# A nanobody against a Streptomyces ATP-binding protein

A phenylalanine sits on a helix just beyond a short loop of the target, an ATP-binding protein from Streptomyces, where it meets both the framework and CDR2 of a nanobody. Every structure and binding outcome here comes from computation rather than experiment.

Target sequence: MATHTAPEIQEMGCHDARAEVRAVVEAACRLRSGQARRFREDALLVAGELTSNAILHGGGLTRFNARIEDGSLLVQVSDRSMTAPHLVRHDPGLPGGFGWMITQRLASHVSVDIQPDGKTVTAVLALP

Starting nanobody: QVQLVESGGGLVQPGGSLRLSCAASGFTVGDSLMTWVRQAPGKGPEWIAVIPMAGLTFRTDSTKGRFTISRDNAKNTLYLQMTSLKPEDTALYYCAKLEPFTVEPLYRGPGTQVTVSS

Predicted structure:
Amino acid sequence: MATHTAPEIQEMGCHDARAEVRAVVEAACRLRSGQARRFREDALLVAGELTSNAILHGGGLTRFNARIEDGSLLVQVSDRSMTAPHLVRHDPGLPGGFGWMITQRLASHVSVDIQPDGKTVTAVLALP
Amino acid sequence: QVQLVESGGGLVQPGGSLRLSCAASGFTVGDSLMTWVRQAPGKGPEWIAVIPMAGLTFRTDSTKGRFTISRDNAKNTLYLQMTSLKPEDTALYYCAKLEPFTVEPLYRGPGTQVTVSS
């Protein structure tokens, strides 16, 4: 049986993660203000970077979770690599080259938990 | 209707300065992930700078800090301040709005030509 369909796992994972972040933020904030809207868009940017890193550099996305804890949004992404995240050399003209730097500046905290079968990266974004 | 219209390009001598403008309509620049991109003849697009909704800016290393992205939310306009221009900066410069999760271009303008030549 052919499993050579394009890397739909990457697109499906990104789509699911995108929807989950939107739902969590909208339920938690109950705000329609510009502040809440801007936070949601920045949260999507962070979640996209973590997800893309897992897919492109981490050997595949194994788990995604977004939730609210103690007034913050937590975005957790797991992959198969036991190597801590690092700056990937930029390809000129590709937006992904800014993603990790943006994540570190938008998140109040970023942590990495390395396990025998991979790692989990957690980004914490303070709710407005 | 979403529209992005760049202006401020032209012919400039090496060492000169230009300020490019990107007037947006149909959406709010201040609520959007915005970028400047350049494309020289025969080359692929190169991201110059990006400004997320939080307003922190990020720039490519290739311009060595000579270019600065900014925005004026009251005028719904994005800017690129260019200084110490060099012949290798010759390119079509355009602005774009990006989808925040995928970072893919949603809309772009037609661009404004910058030519740096003696």

Residues are numbered sequentially along each chain, not by an antibody scheme. Each candidate makes substitutions in the nanobody and is ranked against the working design, the best so far.

## CDR3 and the target's helices

Problem: Would the Glu99→Tyr + Phe101→Glu candidate bind more weakly than the starting design, or more strongly?

Solution: More weakly, by prediction, so it is dropped. Originally, Glu99 forms a salt bridge with target Arg18, and Phe101 nestles among target Cys14, Ala17, Arg18, Leu44, Ala47, Gly48 and Thr51. The candidate cannot be placed reliably. A charge probably suits that largely nonpolar pocket poorly, but the substitutions' effects are not separated.

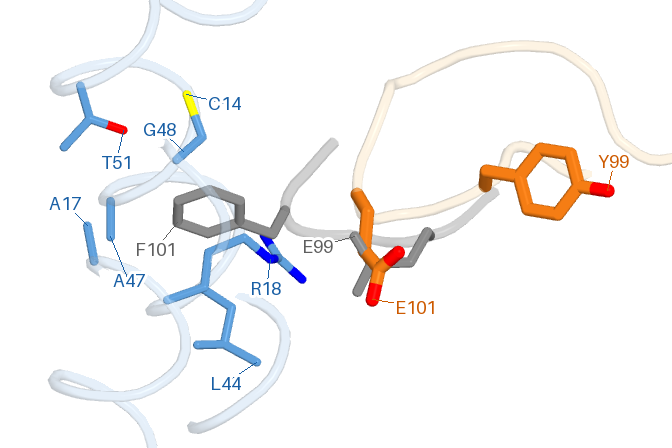
Glu99→Tyr + Phe101→Glu, with old side chains gray, new ones orange, and target residues including Arg18 and Leu44 blue. In every panel, a dashed line is a polar contact in that particular model; the text follows the consensus of the predictions, so the two can differ.

Problem: Should Val103→Ile be a priority when choosing binders to make?

Solution: Not particularly; predicted binding is about unchanged, and valine stays. Valine rests against target Pro95, whereas the similarly branched isoleucine only grazes target Leu45.

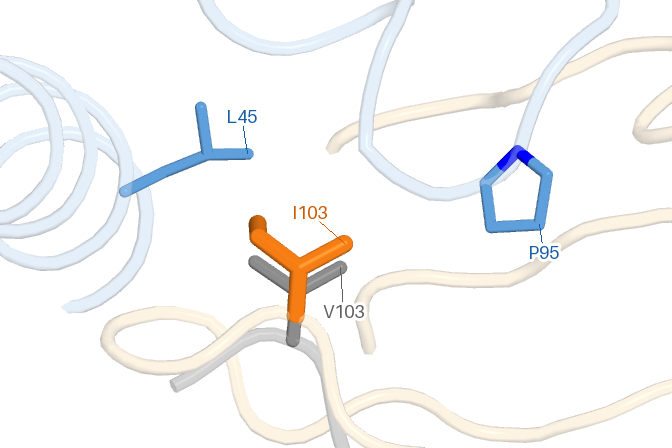
Val103→Ile beside target Leu45 and Pro95.

## Along CDR2

Problem: If the working design acquires Arg59→Lys, which way does binding move?

Solution: Probably nowhere; the prediction is flat, and arginine stays. Both side chains are positive and merely brush target Phe98.

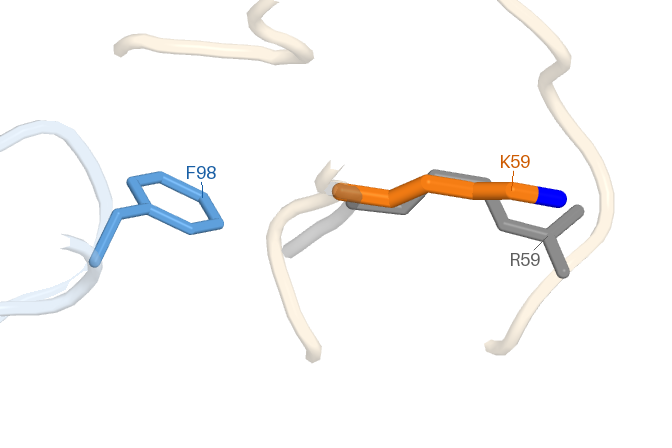
Arg59→Lys beside target Phe98.

Problem: Would Met53→Ser + Ala54→Ser weaken binding or strengthen it?

Solution: Strengthen it greatly, by prediction, and this becomes the working design. Met53 lies against target Arg38, Glu41 and Asp42. Ser53 stays against Arg38 and Glu41 while hydrogen-bonding to the Arg38 backbone and to Asp42. Ala54's backbone hydrogen bond to Asp42 gives way to light Ser54 contact with target Asp42 and Leu106, and binder Val103 loosens from target Pro95. A small hydroxyl group plausibly suits this charged patch, though the credit belongs to the pair.

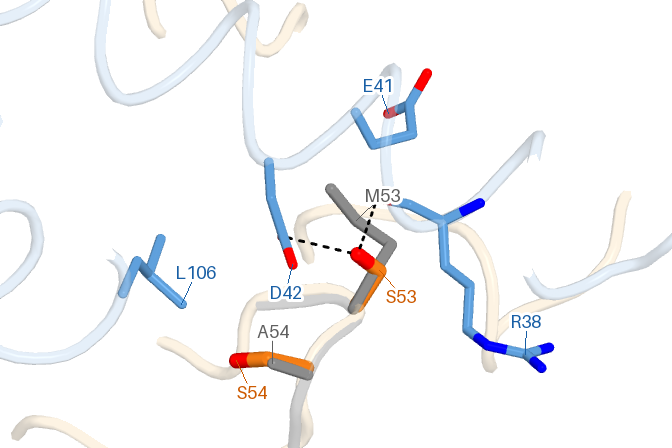
Met53→Ser + Ala54→Ser beside target Arg38, Glu41, Asp42 and Leu106.

Problem: Does Ser53→Ile deserve priority?

Solution: No; predicted binding falls sharply, so serine stays. No dependable binding arrangement emerges. Isoleucine lacks serine's hydroxyl for hydrogen bonding near target Arg38 and Asp42, and, like methionine, may be too bulky and greasy here.

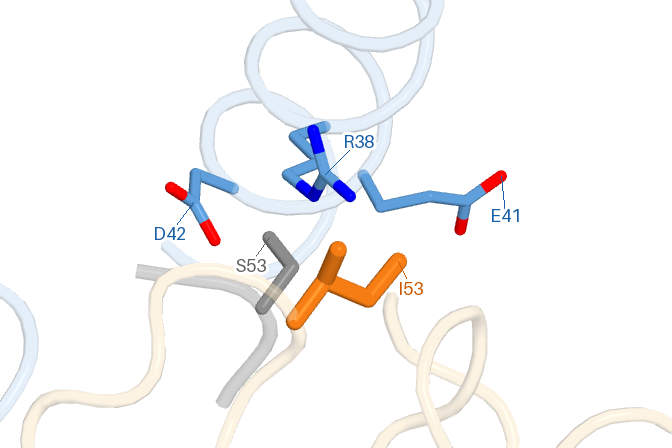
Ser53→Ile beside target Arg38, Glu41 and Asp42.

## The binder's aromatic residues and their neighbours

Problem: Suppose the working design acquires Phe101→Leu. Where does binding go?

Solution: Downward, in the prediction, so phenylalanine stays. Leucine keeps target Arg18, Leu44 and Gly48 and reaches Val21 and Arg22, but loses Cys14, Ala17, Ala47 and Thr51. Binder Glu99 switches its salt bridge from Arg18 to Arg22. The smaller side chain seems to fill the pocket less well than the ring.

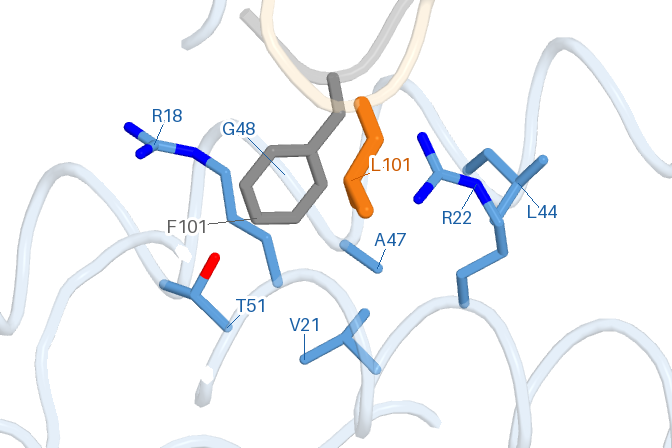
Phe101→Leu among target residues including Arg18, Val21, Arg22 and Leu44.

Problem: Would the Phe58→Met candidate be a weaker binder or a stronger one?

Solution: Probably neither; predictions are roughly equal, and phenylalanine stays. In the working design, the ring leans on target Met101. Methionine leans on target Phe98 instead, apparently trading one nonpolar contact for another.

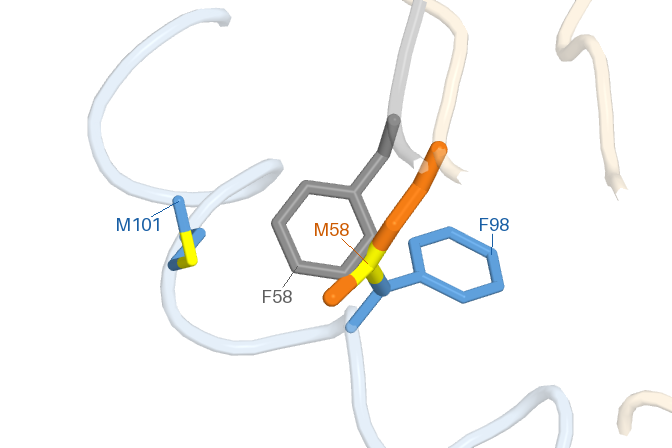
Phe58→Met beside target Phe98 and Met101.

Problem: Is Pro100→Phe + Val103→Phe worth prioritizing?

Solution: No; computed binding drops steeply, and the pair is discarded. Position 100 keeps target Glu41 and exchanges Leu44 for Leu45. Position 103 goes from glancing contacts to pressing on target Leu45, Glu49, Pro95 and Gly99. The nanobody shifts, and despite gains elsewhere, its Asp31 and Ser53 lose their bonds to target Arg38. Added bulk or the loss of proline's rigidity could be responsible.

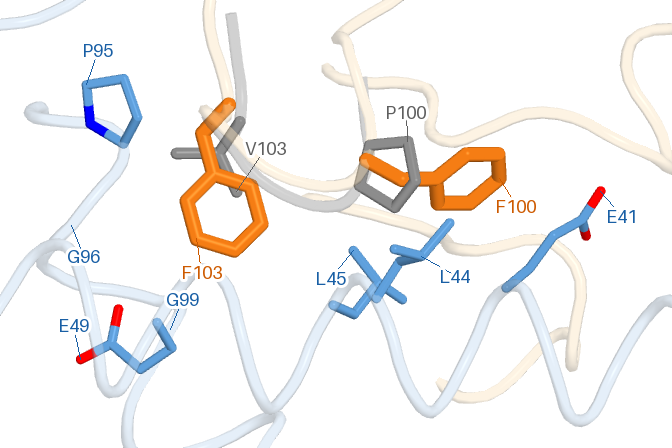
Pro100→Phe + Val103→Phe among target residues including Glu41, Leu45, Glu49 and Pro95.

Problem: With Ser54→Lys + Leu56→Gly, which direction would binding take?

Solution: Far downward, by prediction, so neither is kept. Where serine only skims target Asp42 and Leu106, lysine presses on both and forms a salt bridge with Asp42. Glycine gives up most of Leu56's contact with target Arg105. Crowding, lost packing or both may outweigh the new bridge.

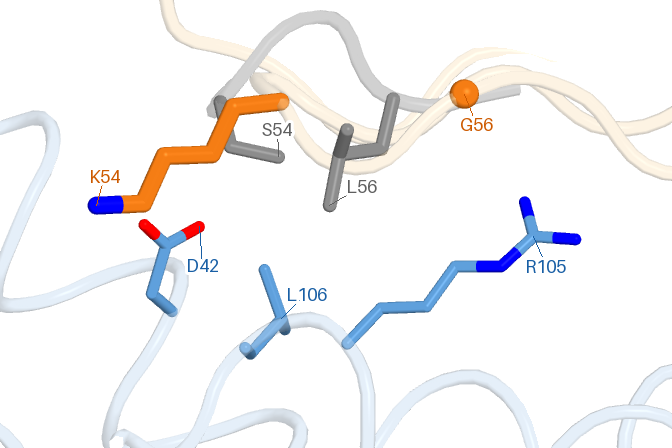
Ser54→Lys + Leu56→Gly beside target Asp42, Arg105 and Leu106.

Problem: Would Phe58→Tyr make binding weaker or stronger?

Solution: Much weaker, as modelled, so phenylalanine stays. Tyrosine keeps target Met101 and adds Phe98, Ile102 and Arg105, so its contacts do not explain the loss. One possibility is that its hydroxyl is costly to bury where nonpolar phenylalanine and methionine are tolerated.

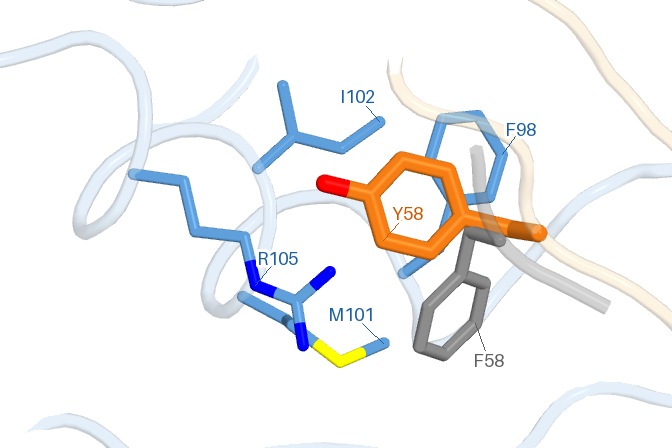
Phe58→Tyr beside target Phe98, Met101, Ile102 and Arg105.

Problem: Should Phe101→Asn get priority?

Solution: No; expected binding falls a long way, and phenylalanine stays. The ring spans the pocket between target Ala17 and Leu44, whereas the asparagine candidate yields no trustworthy structure of the complex. Together with the leucine result, this suggests a pocket that prefers a large nonpolar occupant.

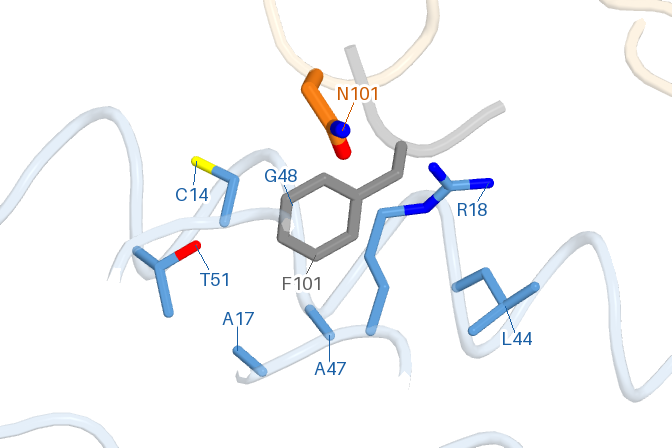
Phe101→Asn among target residues including Cys14, Ala17, Arg18 and Leu44.

## The flanks of CDR3

Problem: If the working design takes on Glu99→Asp, how does binding respond?

Solution: It rises, by prediction, and this becomes the working design. Both acids form a salt bridge with target Arg18. The shorter one may hold it with less flexibility, but the contacts do not settle the reason. Binder Pro52 loses its packing against target Leu45, as it also does in neutral and poorer candidates.

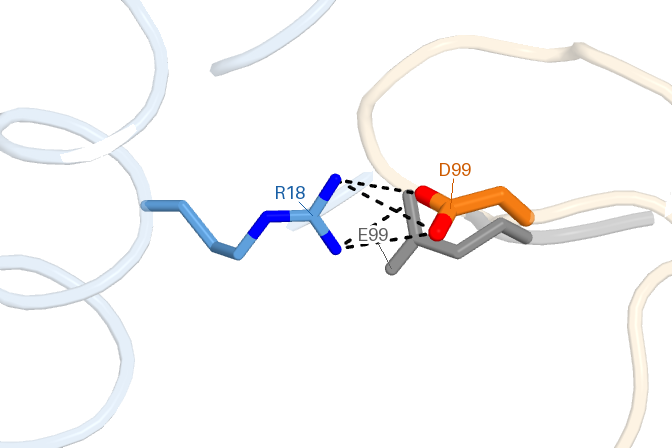
Glu99→Asp beside target Arg18.

Problem: Would the Val103→Met candidate bind less tightly or more tightly?

Solution: More tightly, as computed, and Met103 joins the working design. Valine only skims target Leu45, Pro95 and Gly96. Methionine settles against Pro95, while binder Pro100 gains contact with Leu45. A long, flexible chain may reach the target loop better than branched valine or isoleucine.

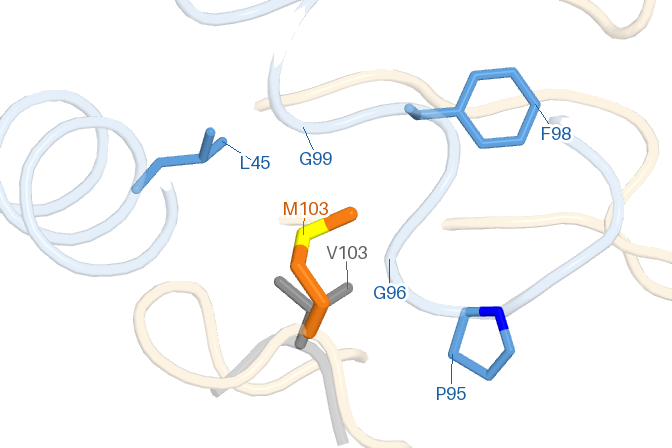
Val103→Met among target residues including Leu45, Pro95 and Gly96.

## The target's charged patch

Problem: Should Ser54→Lys on its own be prioritized?

Solution: No; predicted binding falls sharply, so serine stays. Lysine again turns light contact with target Asp42 and Leu106 into close packing, this time without a salt bridge. It is harmful even with binder Leu56 intact, perhaps because a site that accommodates alanine and serine has little room for a long, charged chain.

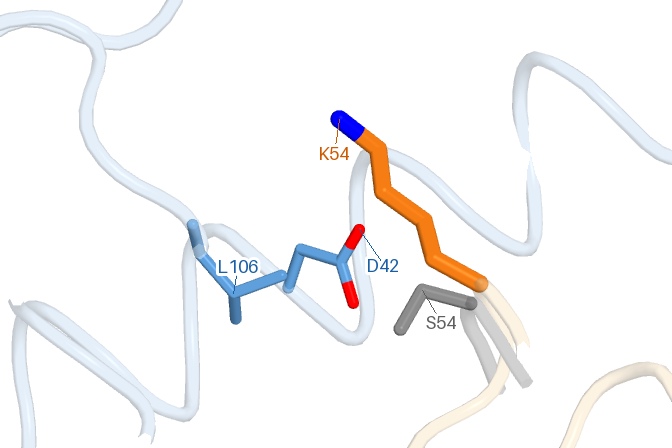
Ser54→Lys beside target Asp42 and Leu106.

Problem: Were the working design to acquire Asp31→Arg + Pro52→Arg, where would binding move?

Solution: Steeply downward, in the prediction, so the pair is set aside. Asp31 forms salt bridges with target Arg37 and Arg38; arginine instead puts a positive charge against Arg37. Pro52 lightly touches target Asp42, Leu45 and Ile102, while Arg52 pairs with Asp42 and rests on target Leu106. Binder Leu33 loses Leu45, and binder Ser53 trades Arg38 for hydrogen bonds to target Glu41. Repulsion is a plausible cause, but neither substitution is tested alone.

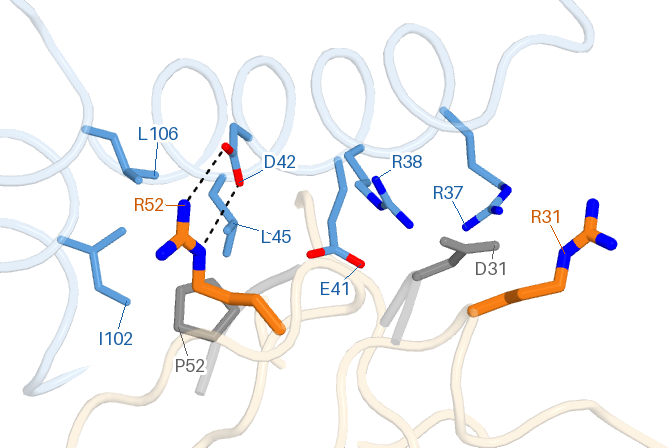
Asp31→Arg + Pro52→Arg among target residues including Arg37, Arg38, Asp42 and Leu106.

## The whole interface

The best design carries Met53→Ser + Ala54→Ser + Glu99→Asp + Val103→Met. It ranks far above the start in predicted binding, and its interface is modelled with confidence.

Final nanobody: QVQLVESGGGLVQPGGSLRLSCAASGFTVGDSLMTWVRQAPGKGPEWIAVIPSSGLTFRTDSTKGRFTISRDNAKNTLYLQMTSLKPEDTALYYCAKLDPFTMEPLYRGPGTQVTVSS

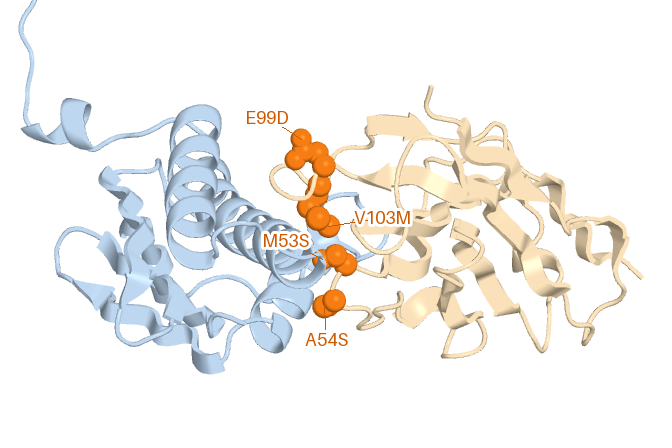
The final complex, with the target pale blue, the binder pale orange, and side chains that differ from the start as orange spheres.

The predictions favor a large aromatic ring at binder position 101, in the pocket around target Ala17 and Leu44. They favor acids facing the target's arginines: Asp31 at Arg37 and Arg38, and aspartate over glutamate at position 99 for Arg18. Small serines at binder positions 53 and 54 suit the patch around target Asp42, and flexible Met103 suits target Pro95.

Binder Trp47, Val50 and Phe58 surround target Phe98, with methionine an acceptable alternative at 58. Binder Leu33 and Pro100 cover target Leu45, and binder Leu56 meets target Arg105, though none of these three is tested alone.

The predictions disfavor smaller or polar residues at binder position 101, isoleucine at 53, lysine at 54 and tyrosine at 58. They also disfavor paired phenylalanines at 100 and 103 and paired arginines at 31 and 52, despite the new contacts these make.